Fitting a nanobody to a DUF971 protein

The surface our nanobody covers is largely helical, edged by loops, and mixes charged side chains with aromatic and aliphatic ones. It belongs to a DUF971 domain-containing protein from a Chloroflexota bacterium. Every structure and binding outcome here comes from computation rather than measurement.

The target: MPRPQKILIDTETQAMQIIWPDGHESIYDLTYLRRACPCAECQPWKEGVGEPGKSPESVLKAEGKLNAVSDVIPIGGYAIQFHWADGHSYGIYDWNYLRELCPCDEDVAKRRQSTE

The starting nanobody: QVQLQESGGGLVQPGGSLRLSCAASGFTISYNNMNWVRQAPEKGLEWVSAIDAYGGTTYYKDSVKGRFTVSRDNAKNTLYLQMNSLKPEDAAQYYCAKEIYHYPGKIDYRGQGTQVTVSS

Numbering runs sequentially along each chain, not by an antibody scheme. At the start, binder Asp52 and Glu99 form salt bridges with target Arg112, while binder Trp47 and Ala50 lie against it. The binder's CDR3 loop spreads across target Tyr32, Arg35, Lys46, Leu101 and Arg111. Each step mutates the incumbent, our best design so far.

Q: Do p.Tyr54Lys and p.Gly55Arg improve predicted binding?

A: No, they are roughly neutral, and the incumbent stays. In CDR2, binder Tyr54 only grazes target Arg35 and Glu57, and Gly55 has no steady partner. Neither new side chain finds one, suggesting that these positions contribute little.

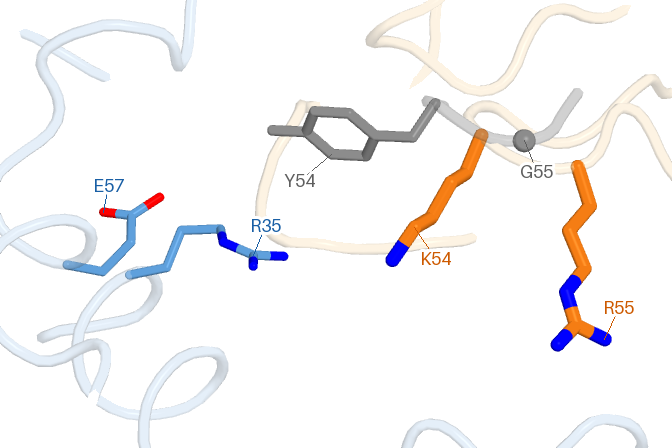
The mutations p.Tyr54Lys and p.Gly55Arg, old side chains gray and new ones orange, with target Arg35 and Glu57 in blue. The close-ups each come from a single predicted structure, whose polar contacts are dashed; a bond that most other predictions lack is treated as absent in the text.

Q: Will p.Pro104Val with p.Tyr109Phe let the binder engage the target more strongly?

A: No, far less strongly, the prediction says. Binder Pro104 rests on target Tyr32 and Val108 and hydrogen-bonds through its backbone to Arg111, whereas binder Tyr109 merely brushes target Glu47. The variant has no reliable placement. Proline's rigid ring may shape CDR3, but the paired mutations prevent assigning blame.

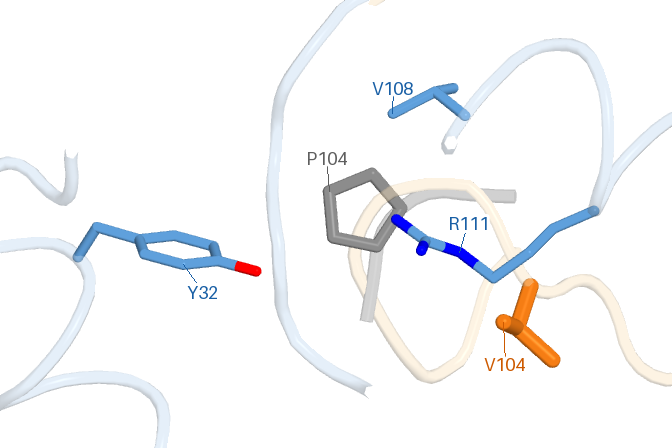
The mutation p.Pro104Val, overlaid on the earlier pose, with target Tyr32, Val108 and Arg111.

Q: Does the variant with p.Glu99Tyr and p.Ile100Tyr bind less well than the incumbent?

A: Yes, it is predicted to bind far less well. Binder Glu99 pairs with target Arg112, and binder Ile100 lightly touches target Lys46. Tyrosines remove the charge and add bulk to CDR3, either of which could explain why no dependable pose emerges.

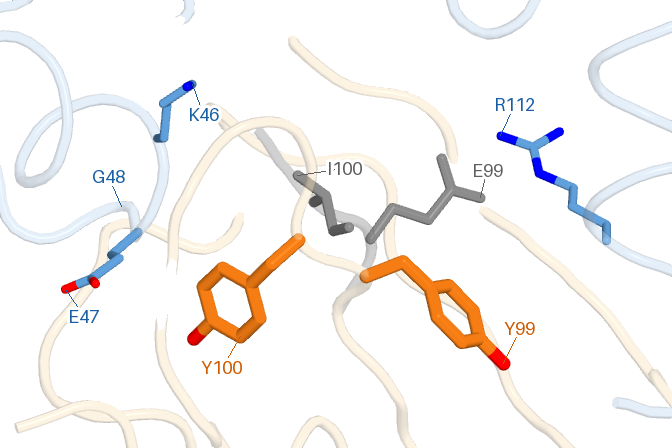
The mutations p.Glu99Tyr and p.Ile100Tyr, overlaid on the earlier pose, with target Lys46, Glu47, Gly48 and Arg112.

Q: Plainly, do p.Gly26His and p.Asp52Tyr help or harm?

A: They harm predicted binding greatly. Binder Gly26 in CDR1 skims target Gly48 and Val49, while Asp52 in CDR2 offers a carboxylate to target Arg112. The variant's position is uncertain. Losing that salt bridge is the likelier cause, though the histidine is not tested alone.

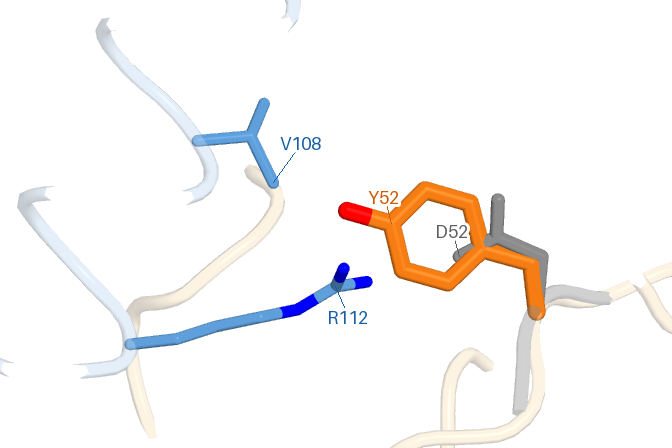
The mutation p.Asp52Tyr, overlaid on the earlier pose, with target Val108 and Arg112.

Q: Can you tell me whether p.Asn32Tyr damages the interface?

A: No, it benefits predicted binding, and this variant becomes the incumbent. Binder Asn32 in CDR1 has no lasting contact, but the longer tyrosine just reaches target Trp45 and Gly48. Binder Ile100 also settles against target Lys46, so part of the benefit may be indirect.

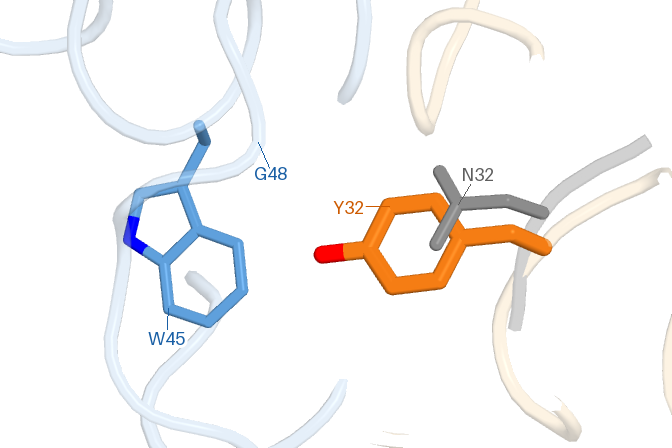
The mutation p.Asn32Tyr with target Trp45 and Gly48.

Q: In which direction do p.Thr28Val and p.Tyr32Arg push predicted binding?

A: Sharply downward. Binder Thr28 has no steady partner, while binder Tyr32 sits at the edge of target Trp45 and Gly48. A flexible, charged arginine may replace that ring poorly, although without a trustworthy pose we cannot check, and valine may contribute.

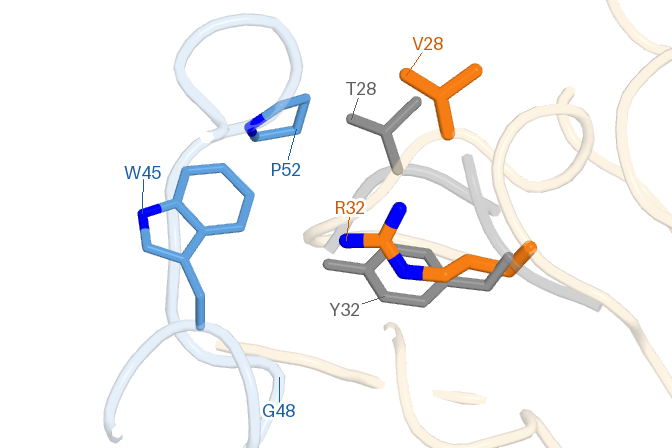
The mutations p.Thr28Val and p.Tyr32Arg with target Trp45, Gly48 and Pro52.

Q: Does p.Glu99Asp improve binding?

A: No, it makes predicted binding far worse. Binder Glu99 forms a salt bridge with target Arg112. Aspartate keeps the charge and is just one methylene shorter, yet no convincing complex results. This position apparently needs reach as well as charge.

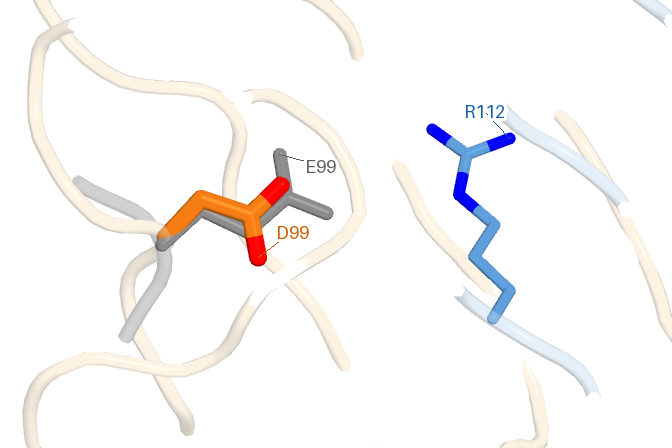
The mutation p.Glu99Asp with target Arg112.

Q: Will p.Thr28Ser with p.Tyr32Asn make the binder hold on more strongly?

A: No, less strongly, by prediction. Both new CDR1 residues graze target Gly48, but the touch on target Trp45 disappears. Binder Ile100 leaves target Lys46, and binder Tyr101 loses a hydrogen bond to target Glu57. A regained backbone bond between binder Gly105 and target Arg112 seems insufficient compensation. This fits the earlier preference for tyrosine at binder position 32.

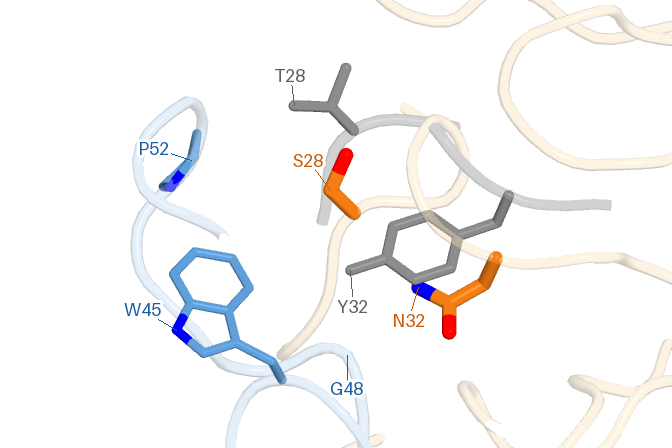
The mutations p.Thr28Ser and p.Tyr32Asn with target Trp45, Gly48 and Pro52.

Q: Does the variant with p.Ile107Tyr and p.Asp108Leu bind less well than the incumbent?

A: Yes, far less well in the modelling. In CDR3, Ile107 makes no steady contact, and Asp108 only brushes target Lys46, Glu47 and Gly48. The variant cannot be placed reliably, and such light contacts do not explain the loss.

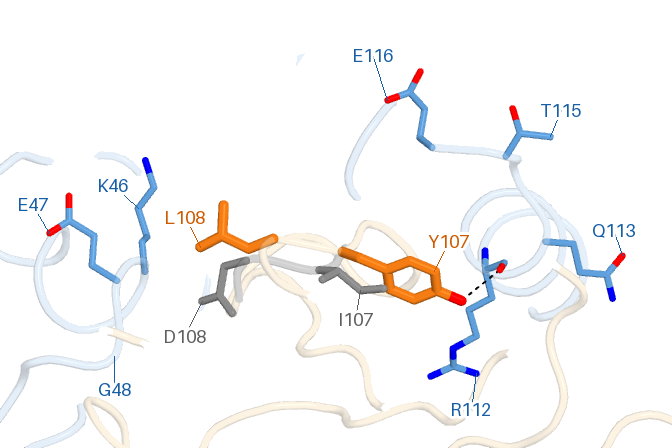
The mutations p.Ile107Tyr and p.Asp108Leu with target residues including Lys46, Glu47, Gly48 and Arg112.

Q: Tell me plainly, do p.Ala50Tyr and p.Pro104Glu help or harm?

A: They harm computed binding severely, leaving no credible pose. Binder Ala50 in CDR2 fits against target Arg112, and binder Pro104 against target Tyr32 and Val108. Tyrosine could crowd the first site, and glutamate brings charge to the largely nonpolar second. Either might be responsible.

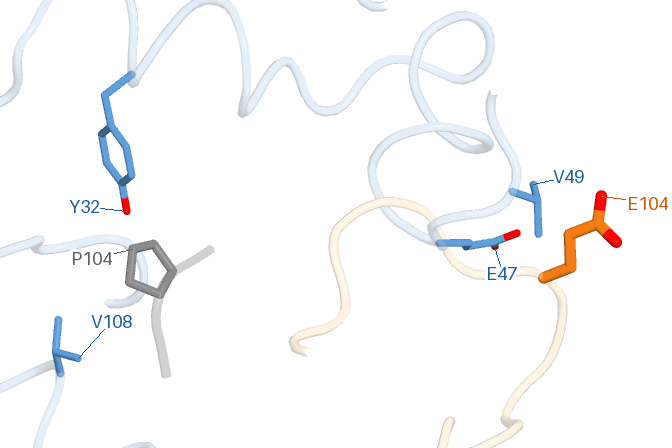
The mutation p.Pro104Glu, overlaid on the earlier pose, with target Tyr32, Glu47, Val49 and Val108.

Q: Would you say that p.Pro104Met and p.Gly105Tyr damage the interface?

A: Yes, binding is expected to suffer badly. The binder gives up the proline that meets target Tyr32 and Val108, and a glycine that skims target Val108, Arg111 and Arg112. No clear pose remains. Proline and glycine favor unusual backbone shapes, so these replacements may distort a turn in CDR3.

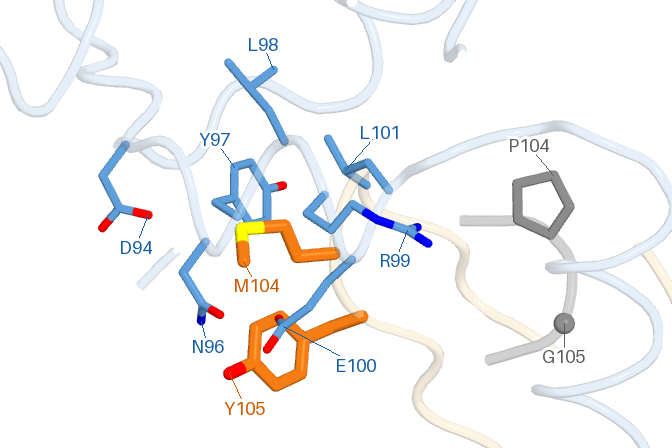
The mutations p.Pro104Met and p.Gly105Tyr, overlaid on the earlier pose, with target residues including Tyr97, Glu100 and Leu101.

Q: Which way do p.Lys98Ser and p.Gly105Met push predicted binding?

A: Far downward, with the variant's placement unresolved. Binder Lys98, at the base of CDR3, lightly touches target Glu47 and Gly48. Binder Gly105 lies beside target Arg112, perhaps without room for a side chain, but the lost lysine could also matter.

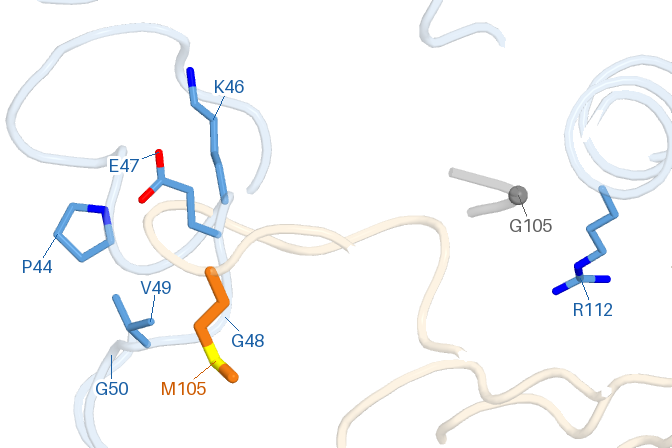
The mutation p.Gly105Met, overlaid on the earlier pose, with target residues including Lys46, Glu47, Gly48 and Arg112.

Q: Do p.Ile100Met and p.Tyr103Pro improve predicted binding?

A: Yes, and both enter the incumbent. Methionine keeps isoleucine's contact with target Lys46. Proline gives up tyrosine's packing and hydrogen bond with target Glu100 but still lies against target Leu101 and Arg111. Hydrogen bonds appear from binder Tyr31, Tyr101 and His102 to target Gly53, Arg35 and Tyr97, respectively, while one to target Glu57 goes. Proline may stiffen CDR3 favorably, though this step cannot divide the credit.

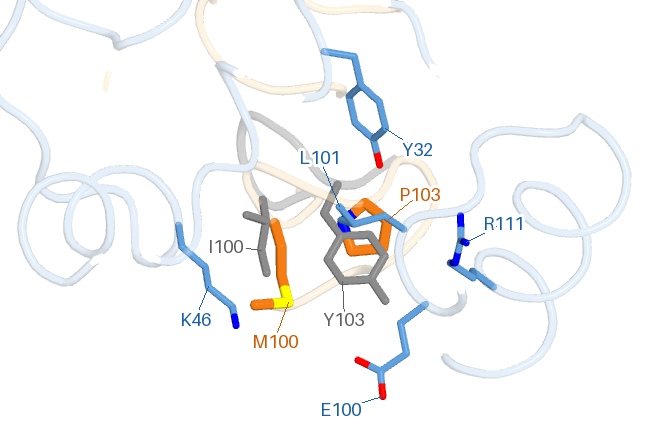
The mutations p.Ile100Met and p.Tyr103Pro with target Tyr32, Lys46, Glu100, Leu101 and Arg111.

Q: Will p.Pro103Arg let the binder engage more strongly?

A: No, far less strongly, as modelled. Arginine gains a salt bridge with target Glu100 but loses the packing on target Leu101 and Arg111. Binder Met100 also leaves target Lys46, and binder Tyr101 loses its backbone bond to target Arg35. Snug fit and loop shape seem worth more here than a new charge pair.

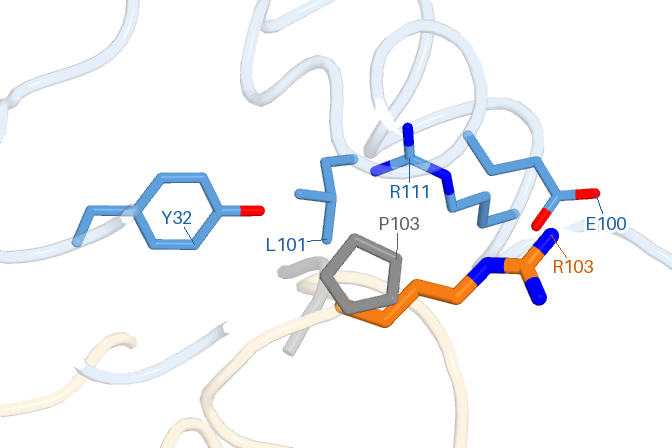
The mutation p.Pro103Arg with target Tyr32, Glu100, Leu101 and Arg111.

Q: Does the variant with p.Tyr32Asn and p.Pro103Tyr bind less well than the incumbent?

A: Yes, its predicted binding is far weaker. Binder Tyr103 recovers its contacts with target Glu100. However, the incumbent's Tyr32 now hydrogen-bonds to the backbone of target Trp45 and Gly48, and asparagine holds neither. Binder Met100, the only mutation left, slips off target Lys46, suggesting that it cannot sustain the gains alone.

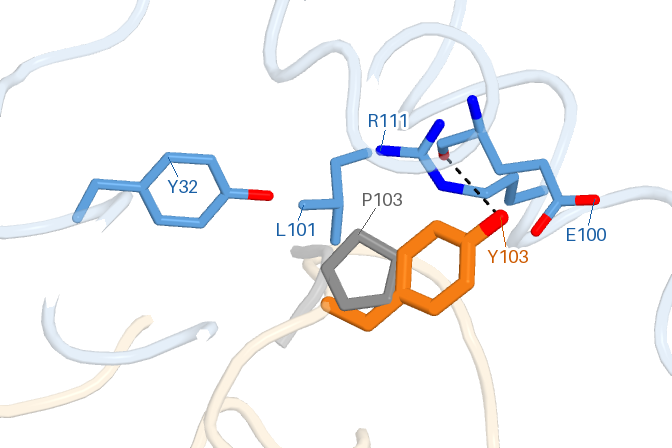
The mutation p.Pro103Tyr with target Tyr32, Glu100, Leu101 and Arg111.

Q: Put simply, does p.Phe27Trp help or harm predicted binding?

A: Neither, really, so the incumbent stays. Binder Phe27 in CDR1 scarcely reaches target Gly48, and tryptophan finds no steady partner. Binder Tyr31 and Tyr32 lose some contacts, apparently at little net cost.

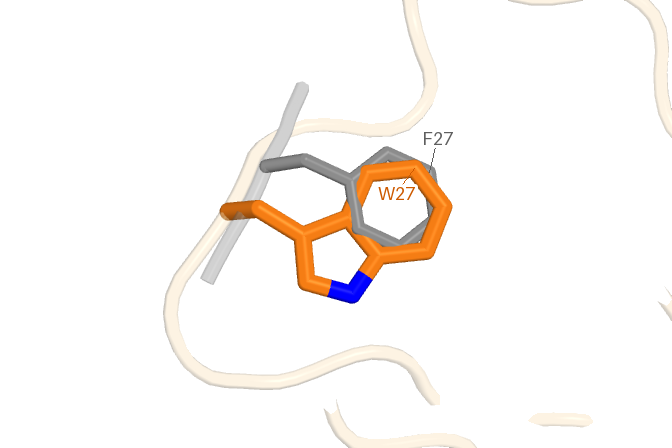
The mutation p.Phe27Trp, with the old binder overlaid on the new pose and no target residue near enough to draw.

Q: Can you tell me whether p.Tyr31Glu and p.Tyr101Asp damage the interface?

A: No, they are predicted to benefit binding, and both are kept. Binder Glu31 abandons tyrosine's contacts with target Arg35, Trp45, Pro52 and Gly53. Binder Asp101 loses target Trp45 but stays against target Arg35, trading a backbone hydrogen bond for a salt bridge, while binder His102 gains packing on target Tyr32. The charge pair is a plausible cause, though neither mutation is tested alone.

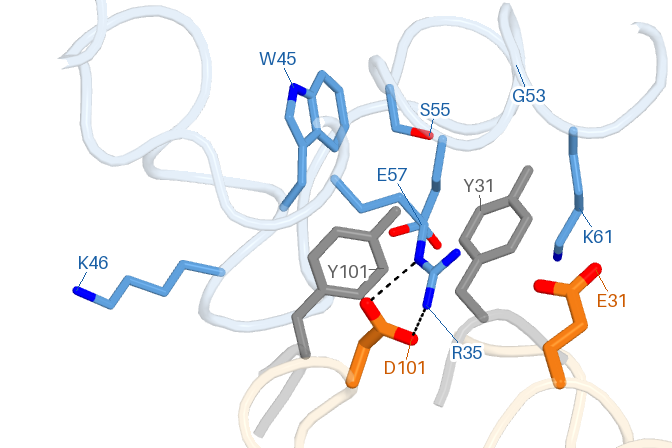
The mutations p.Tyr31Glu and p.Tyr101Asp with target residues including Arg35, Trp45, Lys46 and Gly53.

This incumbent is the best design overall, predicted to bind far better than the start, with a confidently modelled interface. It carries p.Tyr31Glu, p.Asn32Tyr, p.Ile100Met, p.Tyr101Asp and p.Tyr103Pro.

Its sequence: QVQLQESGGGLVQPGGSLRLSCAASGFTISEYNMNWVRQAPEKGLEWVSAIDAYGGTTYYKDSVKGRFTVSRDNAKNTLYLQMNSLKPEDAAQYYCAKEMDHPPGKIDYRGQGTQVTVSS

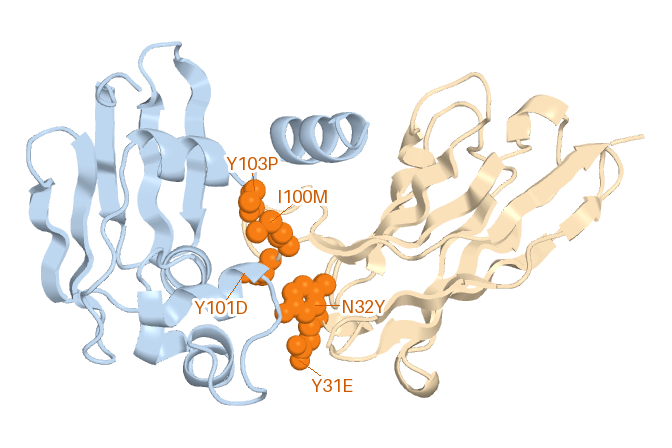
The final complex, target pale blue and binder pale orange, with side chains that differ from the start as orange spheres.

For this target, the predictions favor acids placed to meet its arginines. Binder Asp52 and Glu99 pair with target Arg112, which binder Trp47 and Ala50 flank, and binder Asp101 pairs with target Arg35. They also favor a compact CDR3 tip: binder His102 against target Tyr32, Ala36 and Lys46, binder Pro103 against target Leu101 and Arg111, binder Pro104 against target Tyr32 and Val108, and binder Gly105 bonding to the backbone of target Arg112. In CDR1, tyrosine is preferred over asparagine at position 32, while binder positions 27, 54 and 55 tolerate the changes tried.

The predictions argue most directly against shortening binder Glu99 or putting arginine at position 103. On the weaker evidence of paired mutations, they also discourage replacing binder Asp52 or Pro104, enlarging Ala50 or Gly105, and changing Ile107 and Asp108 together.